# Fitting a minibinder to the helical surface of SirA

The site considered here on SirA, the sporulation inhibitor of replication protein from Bacillaceae, posed a problem of mixed chemistry. Its largely helical surface interleaved aliphatic and aromatic side chains with acids, bases and amides. A binder had to cover the oily parts without stranding polar groups that would otherwise be satisfied by water.

Target sequence: MTTRFQMVIITKEVAMQYYQSENKLFRLFLDYERAYEWARPVLEKQIRYITEAILPAHWNDSLSCQLHNIGYKEEKAETGYLYFSEKSKSKLFVDDRFVHFTHSGSPKVEWEVFDCLKSLSPYVFAVNFEKETYGWLKPLKVFSVL

Starting minibinder, 94 residues: DAERLFFDLYLFFMDDDDDEEMRAVVIAAYGVLSADDEERREAMEQLASRIRRLSPEQRREILERFRRFGGSPRFRAVFEEVYNEFDIDDDFDQ

All structures and outcomes were computed rather than measured, with each effect reflecting how a predictive model rated the interface. Every candidate was made from, and compared with, the best design up to that point, called the incumbent. Edits always refer to binder residues.

## 1. E3->M and M14->A

With E3->M in helix 1 and M14->A in the following loop, predicted binding was stronger. E3 had rested against target Y49 and made a backbone hydrogen bond to target Q46. Methionine lacked that bond but lay along target K45 and Y49, whose carbon-rich side chains plausibly suited it. M14 had only grazed target K24, whereas the small alanine settled against K24 and R27. Either edit could have supplied the gain, and both entered the incumbent.

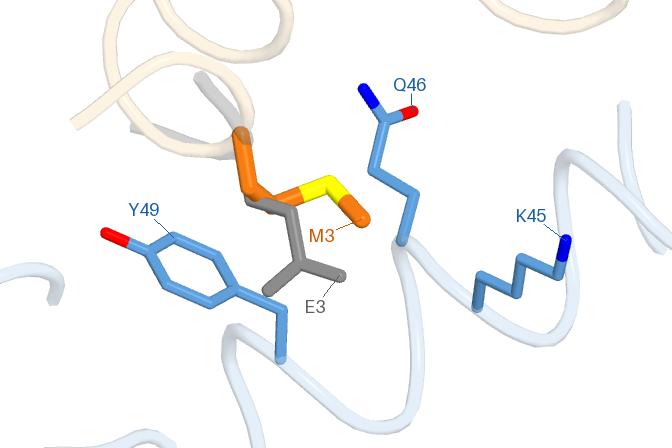
E3->M beside target K45, Q46 and Y49, with the old side chain gray, the new one orange and target residues blue, as in all close-ups. The close-ups each come from a single predicted structure, whose polar contacts are dashed; a bond that most other predictions lack is treated as absent in the text.

## 2. I27->T

I27->T, in helix 2, strengthened predicted binding and was carried forward. Threonine touched the same target residues as isoleucine had, W38, A39, V42 and L43, while binder M3 added contact with target Q46. The unchanged partners left the gain largely unexplained, though a smaller branched side chain may have let the helix sit more comfortably.

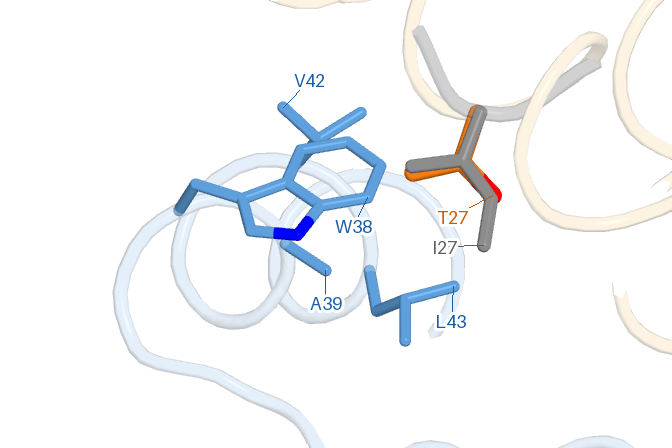
I27->T among target W38, A39, V42 and L43.

## 3. R23->N

R23->N, in helix 2, made predicted binding much weaker. The arginine had lain against target R27, despite their like charges, and formed a salt bridge with target D31. Asparagine hydrogen-bonded to R27 but gave up the bridge, and binder Y10 also lost its packing against D31. Reaching the acid apparently mattered more than relieving the repulsion, and R23 stayed.

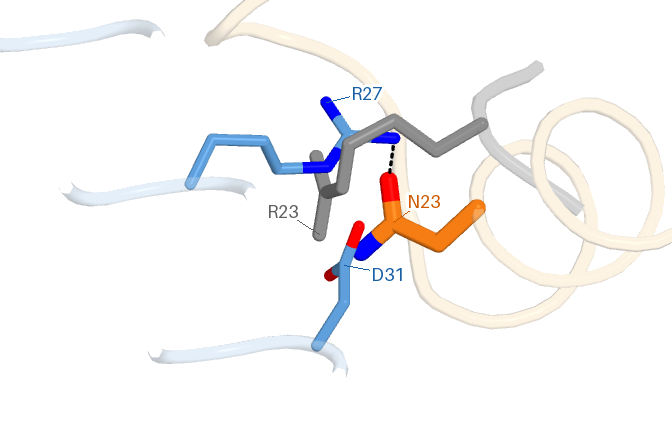
R23->N near target R27 and D31, with the old binder laid onto the new pose.

## 4. D15->Q and Q46->V

Predicted binding weakened with D15->Q in the loop and Q46->V in helix 3. D15 had hydrogen-bonded to target N23 and paired its charge with target K24; neutral glutamine merely brushed K24. Valine still met target W38, as the binder's Q46 had. The lost salt bridge was a plausible cause, although the edits were not separated, and neither was kept.

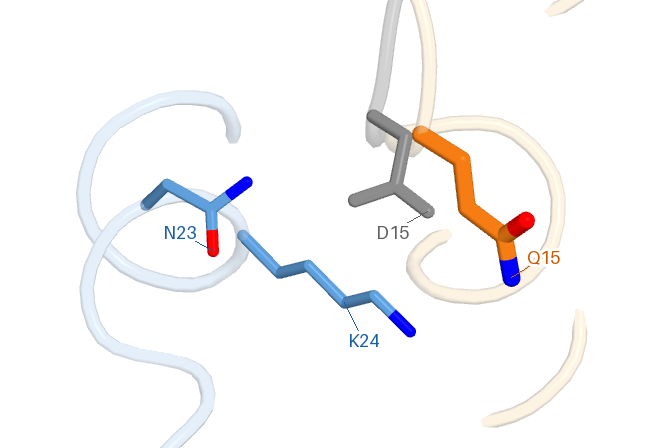
D15->Q near target N23 and K24.

## 5. M3->W and R23->H

Combining M3->W with R23->H gave far weaker predicted binding. Tryptophan kept target Y49 but traded K45 and Q46 for E13, V14 and Y18, and binder D8 lost its hydrogen bond to Y18. Histidine bonded to target R27 without replacing the salt bridge to D31. That loss echoed candidate 3, but the bulky indole may also have disturbed helix 1. The incumbent stood.

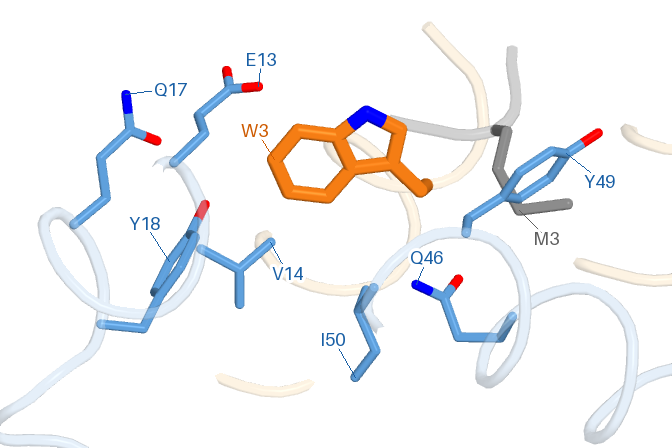
M3->W with target E13, V14, Q17, Y18, Q46, Y49 and I50.

## 6. D8->R and Q46->R

The candidate carrying D8->R in helix 1 and Q46->R in helix 3 had weaker predicted binding and was dropped. Aspartate had hydrogen-bonded to target Y18, which the longer arginine scarcely reached. R46 maintained contact with target W38, but binder R50 lost it, and binder R4 let go of target Q17 and Y49. Each new arginine sat a helical turn from an existing one, so repulsion within the binder may have contributed.

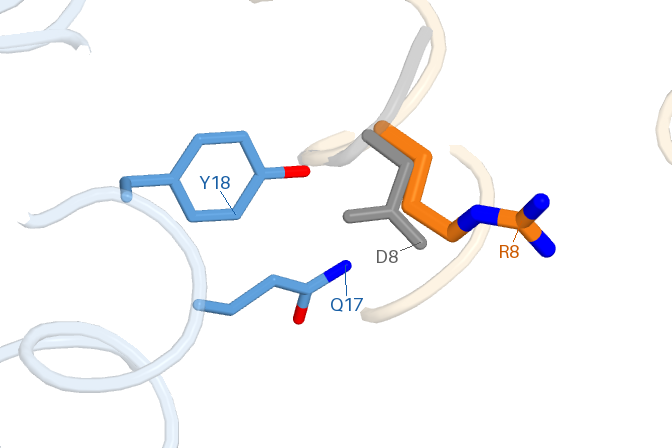
D8->R near target Q17 and Y18.

## 7. M3->D and Y30->V

M3->D together with Y30->V, in helix 2, weakened predicted binding. Of methionine's target partners, K45, Q46 and Y49, the short aspartate retained only Y49, and it formed no salt bridge with the lysine. Valine preserved tyrosine's contact with target V42. Binder F6 and F7 also left target Q46, suggesting that helix 1 was less snugly seated. Both edits were discarded.

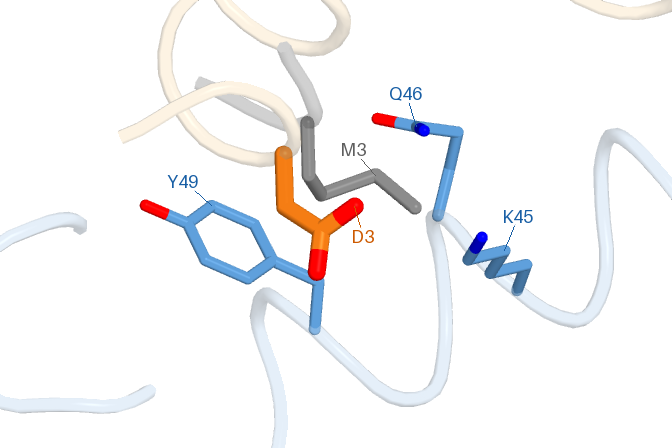
M3->D beside target K45, Q46 and Y49.

## 8. R4->T and T27->I

After R4->T in helix 1 and the reversion T27->I, predicted binding was much weaker. R4 had hydrogen-bonded to target Q17 and leaned on Y49; threonine offered only a hydrogen bond to Y49. Isoleucine met the same target patch as threonine at position 27, but candidate 2 had already shown it to be less favorable. Losing arginine's reach may have added to the cost, and the incumbent remained.

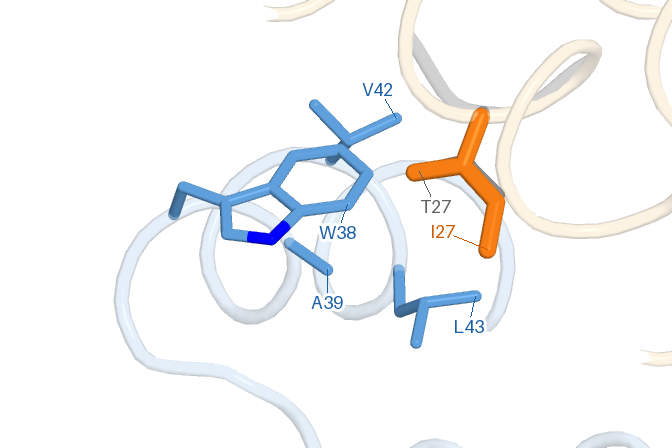
T27->I among target W38, A39, V42 and L43.

## 9. F7->M and L11->V

The helix 1 pair F7->M and L11->V sharply weakened predicted binding. F7 had occupied a mostly hydrophobic patch formed by target V14, Y18, L28, Q46 and I50, and methionine missed V14 and I50. Valine stayed against target Y18 and K24 but lacked L11's backbone hydrogen bond to K24. Both replacements were nonpolar, so shape was the likelier problem. Neither was retained.

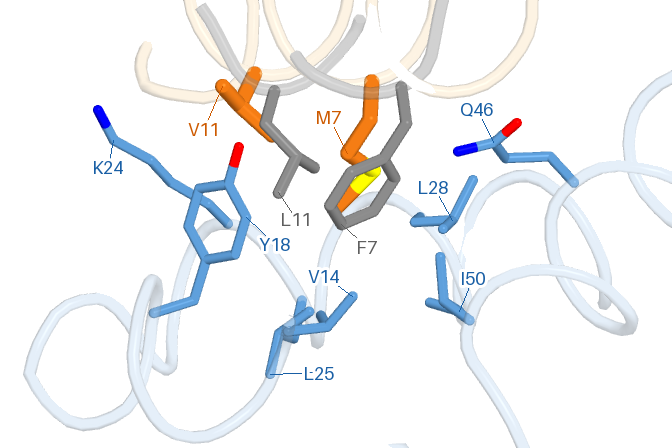
F7->M and L11->V with target V14, Y18, K24, L25, L28, Q46 and I50.

## 10. R23->Q

With R23->Q alone, predicted binding was far weaker, and the edit was rejected. Glutamine still lay against target R27 but could not form arginine's salt bridge with D31. In the binder's loop, D15 lost its hydrogen bond to target N23 and D17 its salt bridge to target R27. Since an amide longer than asparagine also fared badly, the positive charge appeared important.

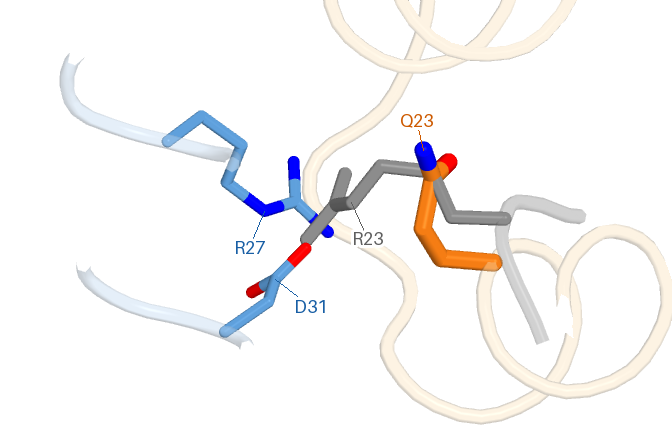
R23->Q near target R27 and D31.

## 11. Y10->L and L11->W

Y10->L and L11->W, neighbors in helix 1, left predicted binding weaker. Tyrosine had covered target L28, D31 and L43 while hydrogen-bonding to D31. The binder moved, placing L10 against target Y18 with a backbone bond to K24, roughly L11's former role, while W11 touched only Y18. Leucine had no hydroxyl to offer D31, and tryptophan may have been too large for the original seating. The incumbent was unchanged.

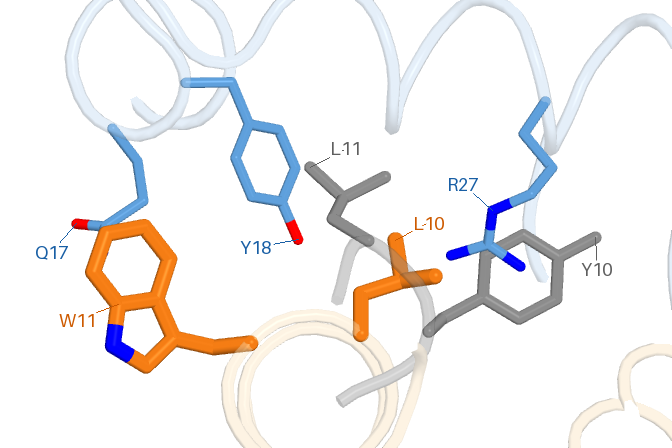
L11->W and Y10->L with target Q17, Y18 and R27, the old binder laid onto the new pose.

## 12. F7->L and A14->L

Pairing F7->L with A14->L produced much weaker predicted binding, so neither edit was adopted. L7 kept target Y18, Q46 and I50 but lost V14 and L28. L14 made a backbone hydrogen bond to target K24 in place of alanine's close fit against K24 and R27. Next door, binder D15 lost its bonds to target N23 and K24, which D16 took up. The larger residue may have rearranged the loop, though this pair could not assign the blame.

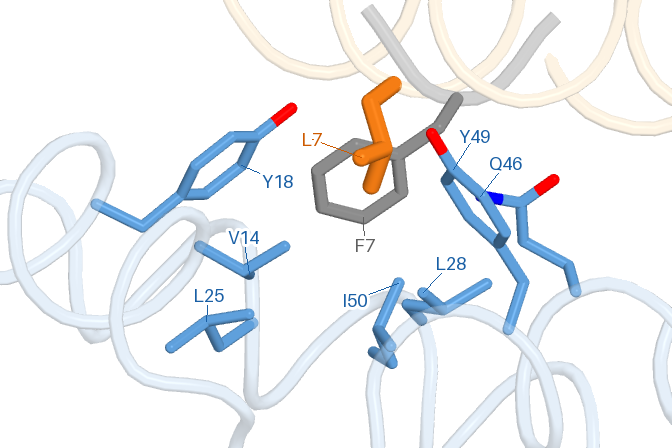
F7->L with target V14, Y18, L25, L28, Q46, Y49 and I50.

## 13. Y10->W and L11->D

Predicted binding became far weaker with Y10->W and L11->D. The binder again changed position: tryptophan lay against target K24 and L28, without tyrosine's hold on D31 and L43. Aspartate stayed beside target Y18, hydrogen-bonded to it and formed a salt bridge with K24, while binder R4 lost target Q17 and Y49. The new polar bonds apparently could not repay the disrupted fit, and the candidate was set aside.

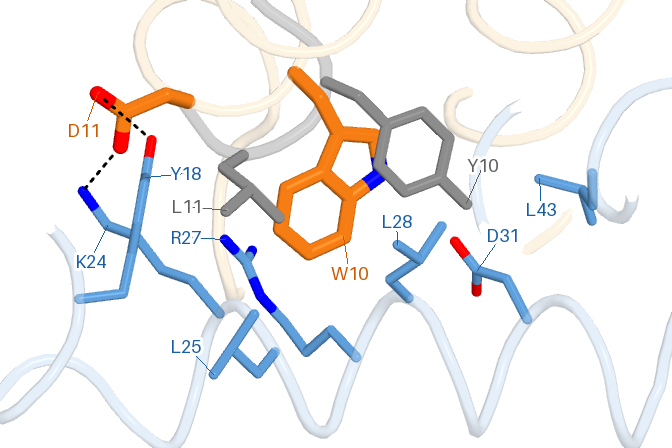
Y10->W and L11->D with target Y18, K24, L25, R27, L28, D31 and L43.

## 14. D17->A and S34->F

D17->A in the loop and S34->F in helix 2 left predicted binding about the same. Alanine surrendered the salt bridge to target R27. Phenylalanine exchanged serine's hydrogen bond to target K45 for broader packing across V42 and K45, while binder Y30 lost V42. Either both positions were tolerant or their effects offset each other. The incumbent was retained.

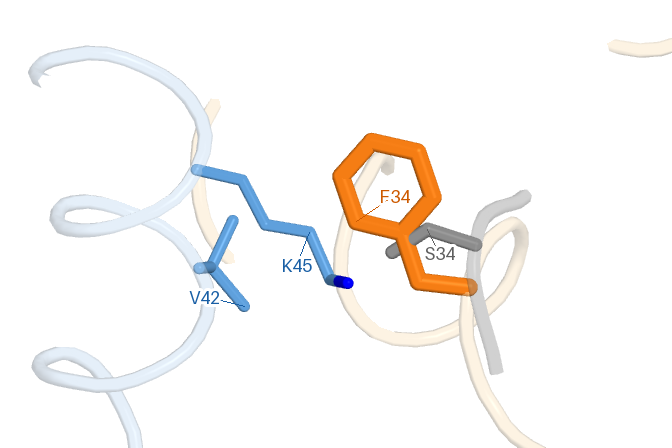
S34->F beside target V42 and K45.

## 15. F6->R and F12->Q

Introducing F6->R and F12->Q in helix 1 weakened predicted binding greatly. F6 had rested against target Q46, which arginine hardly touched, and binder M3 and F7 lost that residue too. Position 12 was marginal throughout, skimming target K24 before and Q17 and Y18 afterward. Replacing these aromatic rings with polar groups may have loosened the interface or the binder's own packing. Neither edit survived.

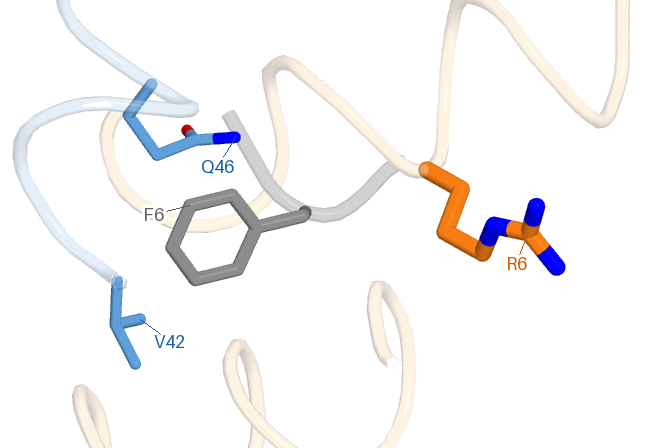
F6->R near target V42 and Q46.

## 16. F7->Y and R50->Y

For F7->Y with R50->Y in helix 3, predicted binding was much weaker, and the candidate was dropped. F7 had sat in the patch around target V14 and I50, and R50 against target W38. The model could not place this variant reliably, so its contacts could not be read. A hydroxyl forced into a hydrophobic patch was one possible cause, but remained conjecture.

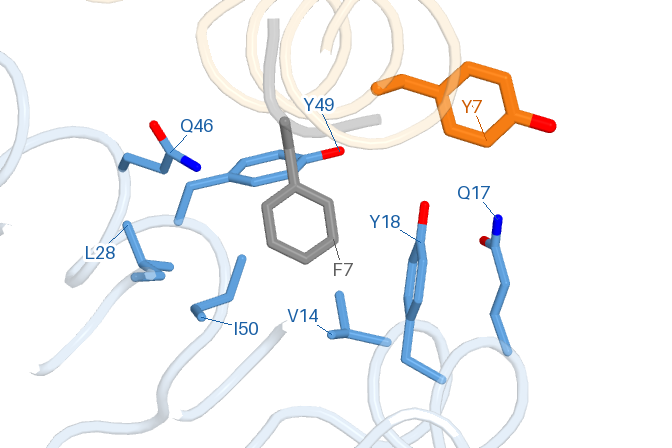
F7->Y with target V14, Q17, Y18, L28, Q46, Y49 and I50, the variant laid onto the earlier design's pose.

## 17. M3->Y and Q46->Y

M3->Y and Q46->Y together led to far weaker predicted binding. Y3 kept target Y49 but lost methionine's contacts with K45 and Q46. The binder's Y46 still touched target W38, yet binder T27 and A28 no longer did. The added ring may have crowded helix 2 off the tryptophan, while the rigid Y3 covered less than flexible methionine. The incumbent held.

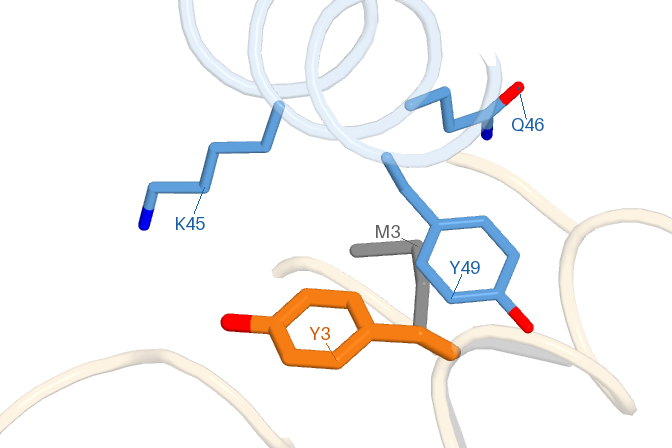
M3->Y beside target K45, Q46 and Y49.

## 18. F7->L and A24->N

F7->L combined with A24->N in helix 2 made predicted binding stronger, and both edits joined the incumbent. Leucine touched target V14, Q46 and I50, giving up phenylalanine's Y18 and L28. Asparagine lay against target W38, as alanine had, and binder R4 gained a salt bridge with target E13. The contacts did not clearly explain the gain, and neither edit was tested alone. The contrast with candidate 12 showed that the outcome with L7 depended on the accompanying edit.

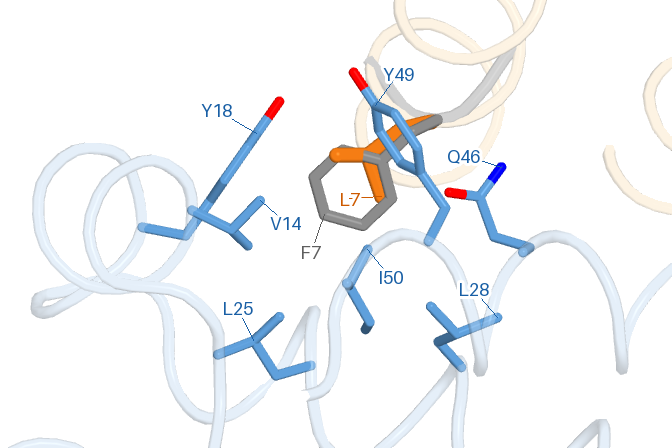
F7->L among target V14, Y18, L25, L28, Q46, Y49 and I50.

## 19. D8->H and R50->E

Predicted binding was weaker with D8->H and R50->E, and neither was kept. Histidine only skirted target Q17 and Y18, losing aspartate's hydrogen bond to Y18. Glutamate preserved arginine's contact with target W38, though an acid generally suits an aromatic face less well than a cation. As in candidate 6, binder R4 lost target Q17, hinting that D8 helped position it; binder L7 also lost target V14.

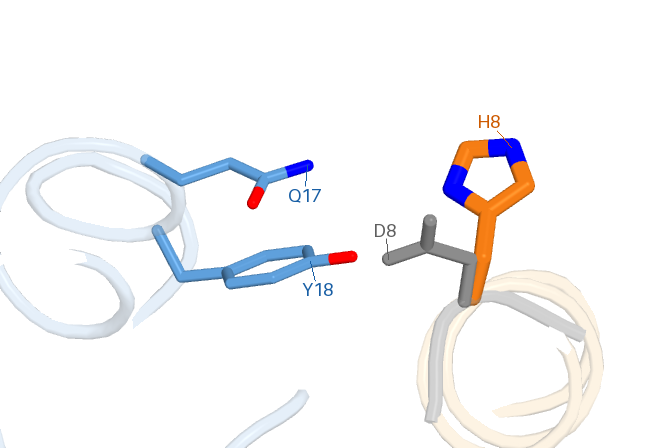
D8->H near target Q17 and Y18.

## The final design

Candidate 18 was the best overall, carrying E3->M, F7->L, M14->A, A24->N and I27->T. Its interface was modelled with confidence, and its predicted binding was far stronger than that of the starting design.

Final sequence: DAMRLFLDLYLFFADDDDDEEMRNVVTAAYGVLSADDEERREAMEQLASRIRRLSPEQRREILERFRRFGGSPRFRAVFEEVYNEFDIDDDFDQ

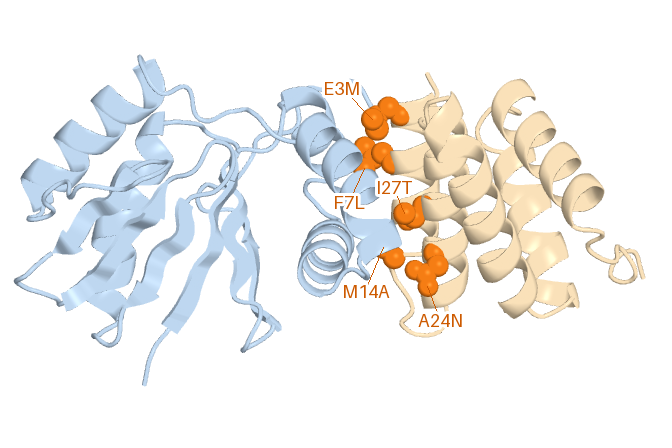
The whole final complex, with the target pale blue, the binder pale orange and side chains that differ from the start as orange spheres.

## What SirA wants from a binder

Along helix 1, the predictions favored a well-fitted, largely nonpolar face: flexible M3 across target K45, Q46 and Y49, aromatic F6 beside V42 and Q46, leucine or phenylalanine at position 7 toward V14 and I50, and L11 against Y18 and K24. Binder Y10 supplied both a ring for target L28 and L43 and a hydroxyl for D31. Most of these preferences came from paired edits and were therefore provisional.

The clearest single-position preferences lay in helix 2: arginine at 23, bridging to target D31, and threonine over isoleucine at 27, facing target W38, A39, V42 and L43. Binder N24, A28, Q46 and R50 completed the cover around W38. Elsewhere, the favored designs kept a small residue at 14 and matched polar partners, with binder R4 reaching target E13 and Q17, D8 reaching Y18, and D15 reaching N23 and K24.

The predictions argued most directly against neutral residues at binder position 23. More tentatively, they disfavored large rings or an acid at 3, replacing the acids at 8 and 15, and reshaping the Y10 and L11 pair. Extra bulk or a new salt bridge was no guarantee of stronger predicted binding when the surrounding fit was lost.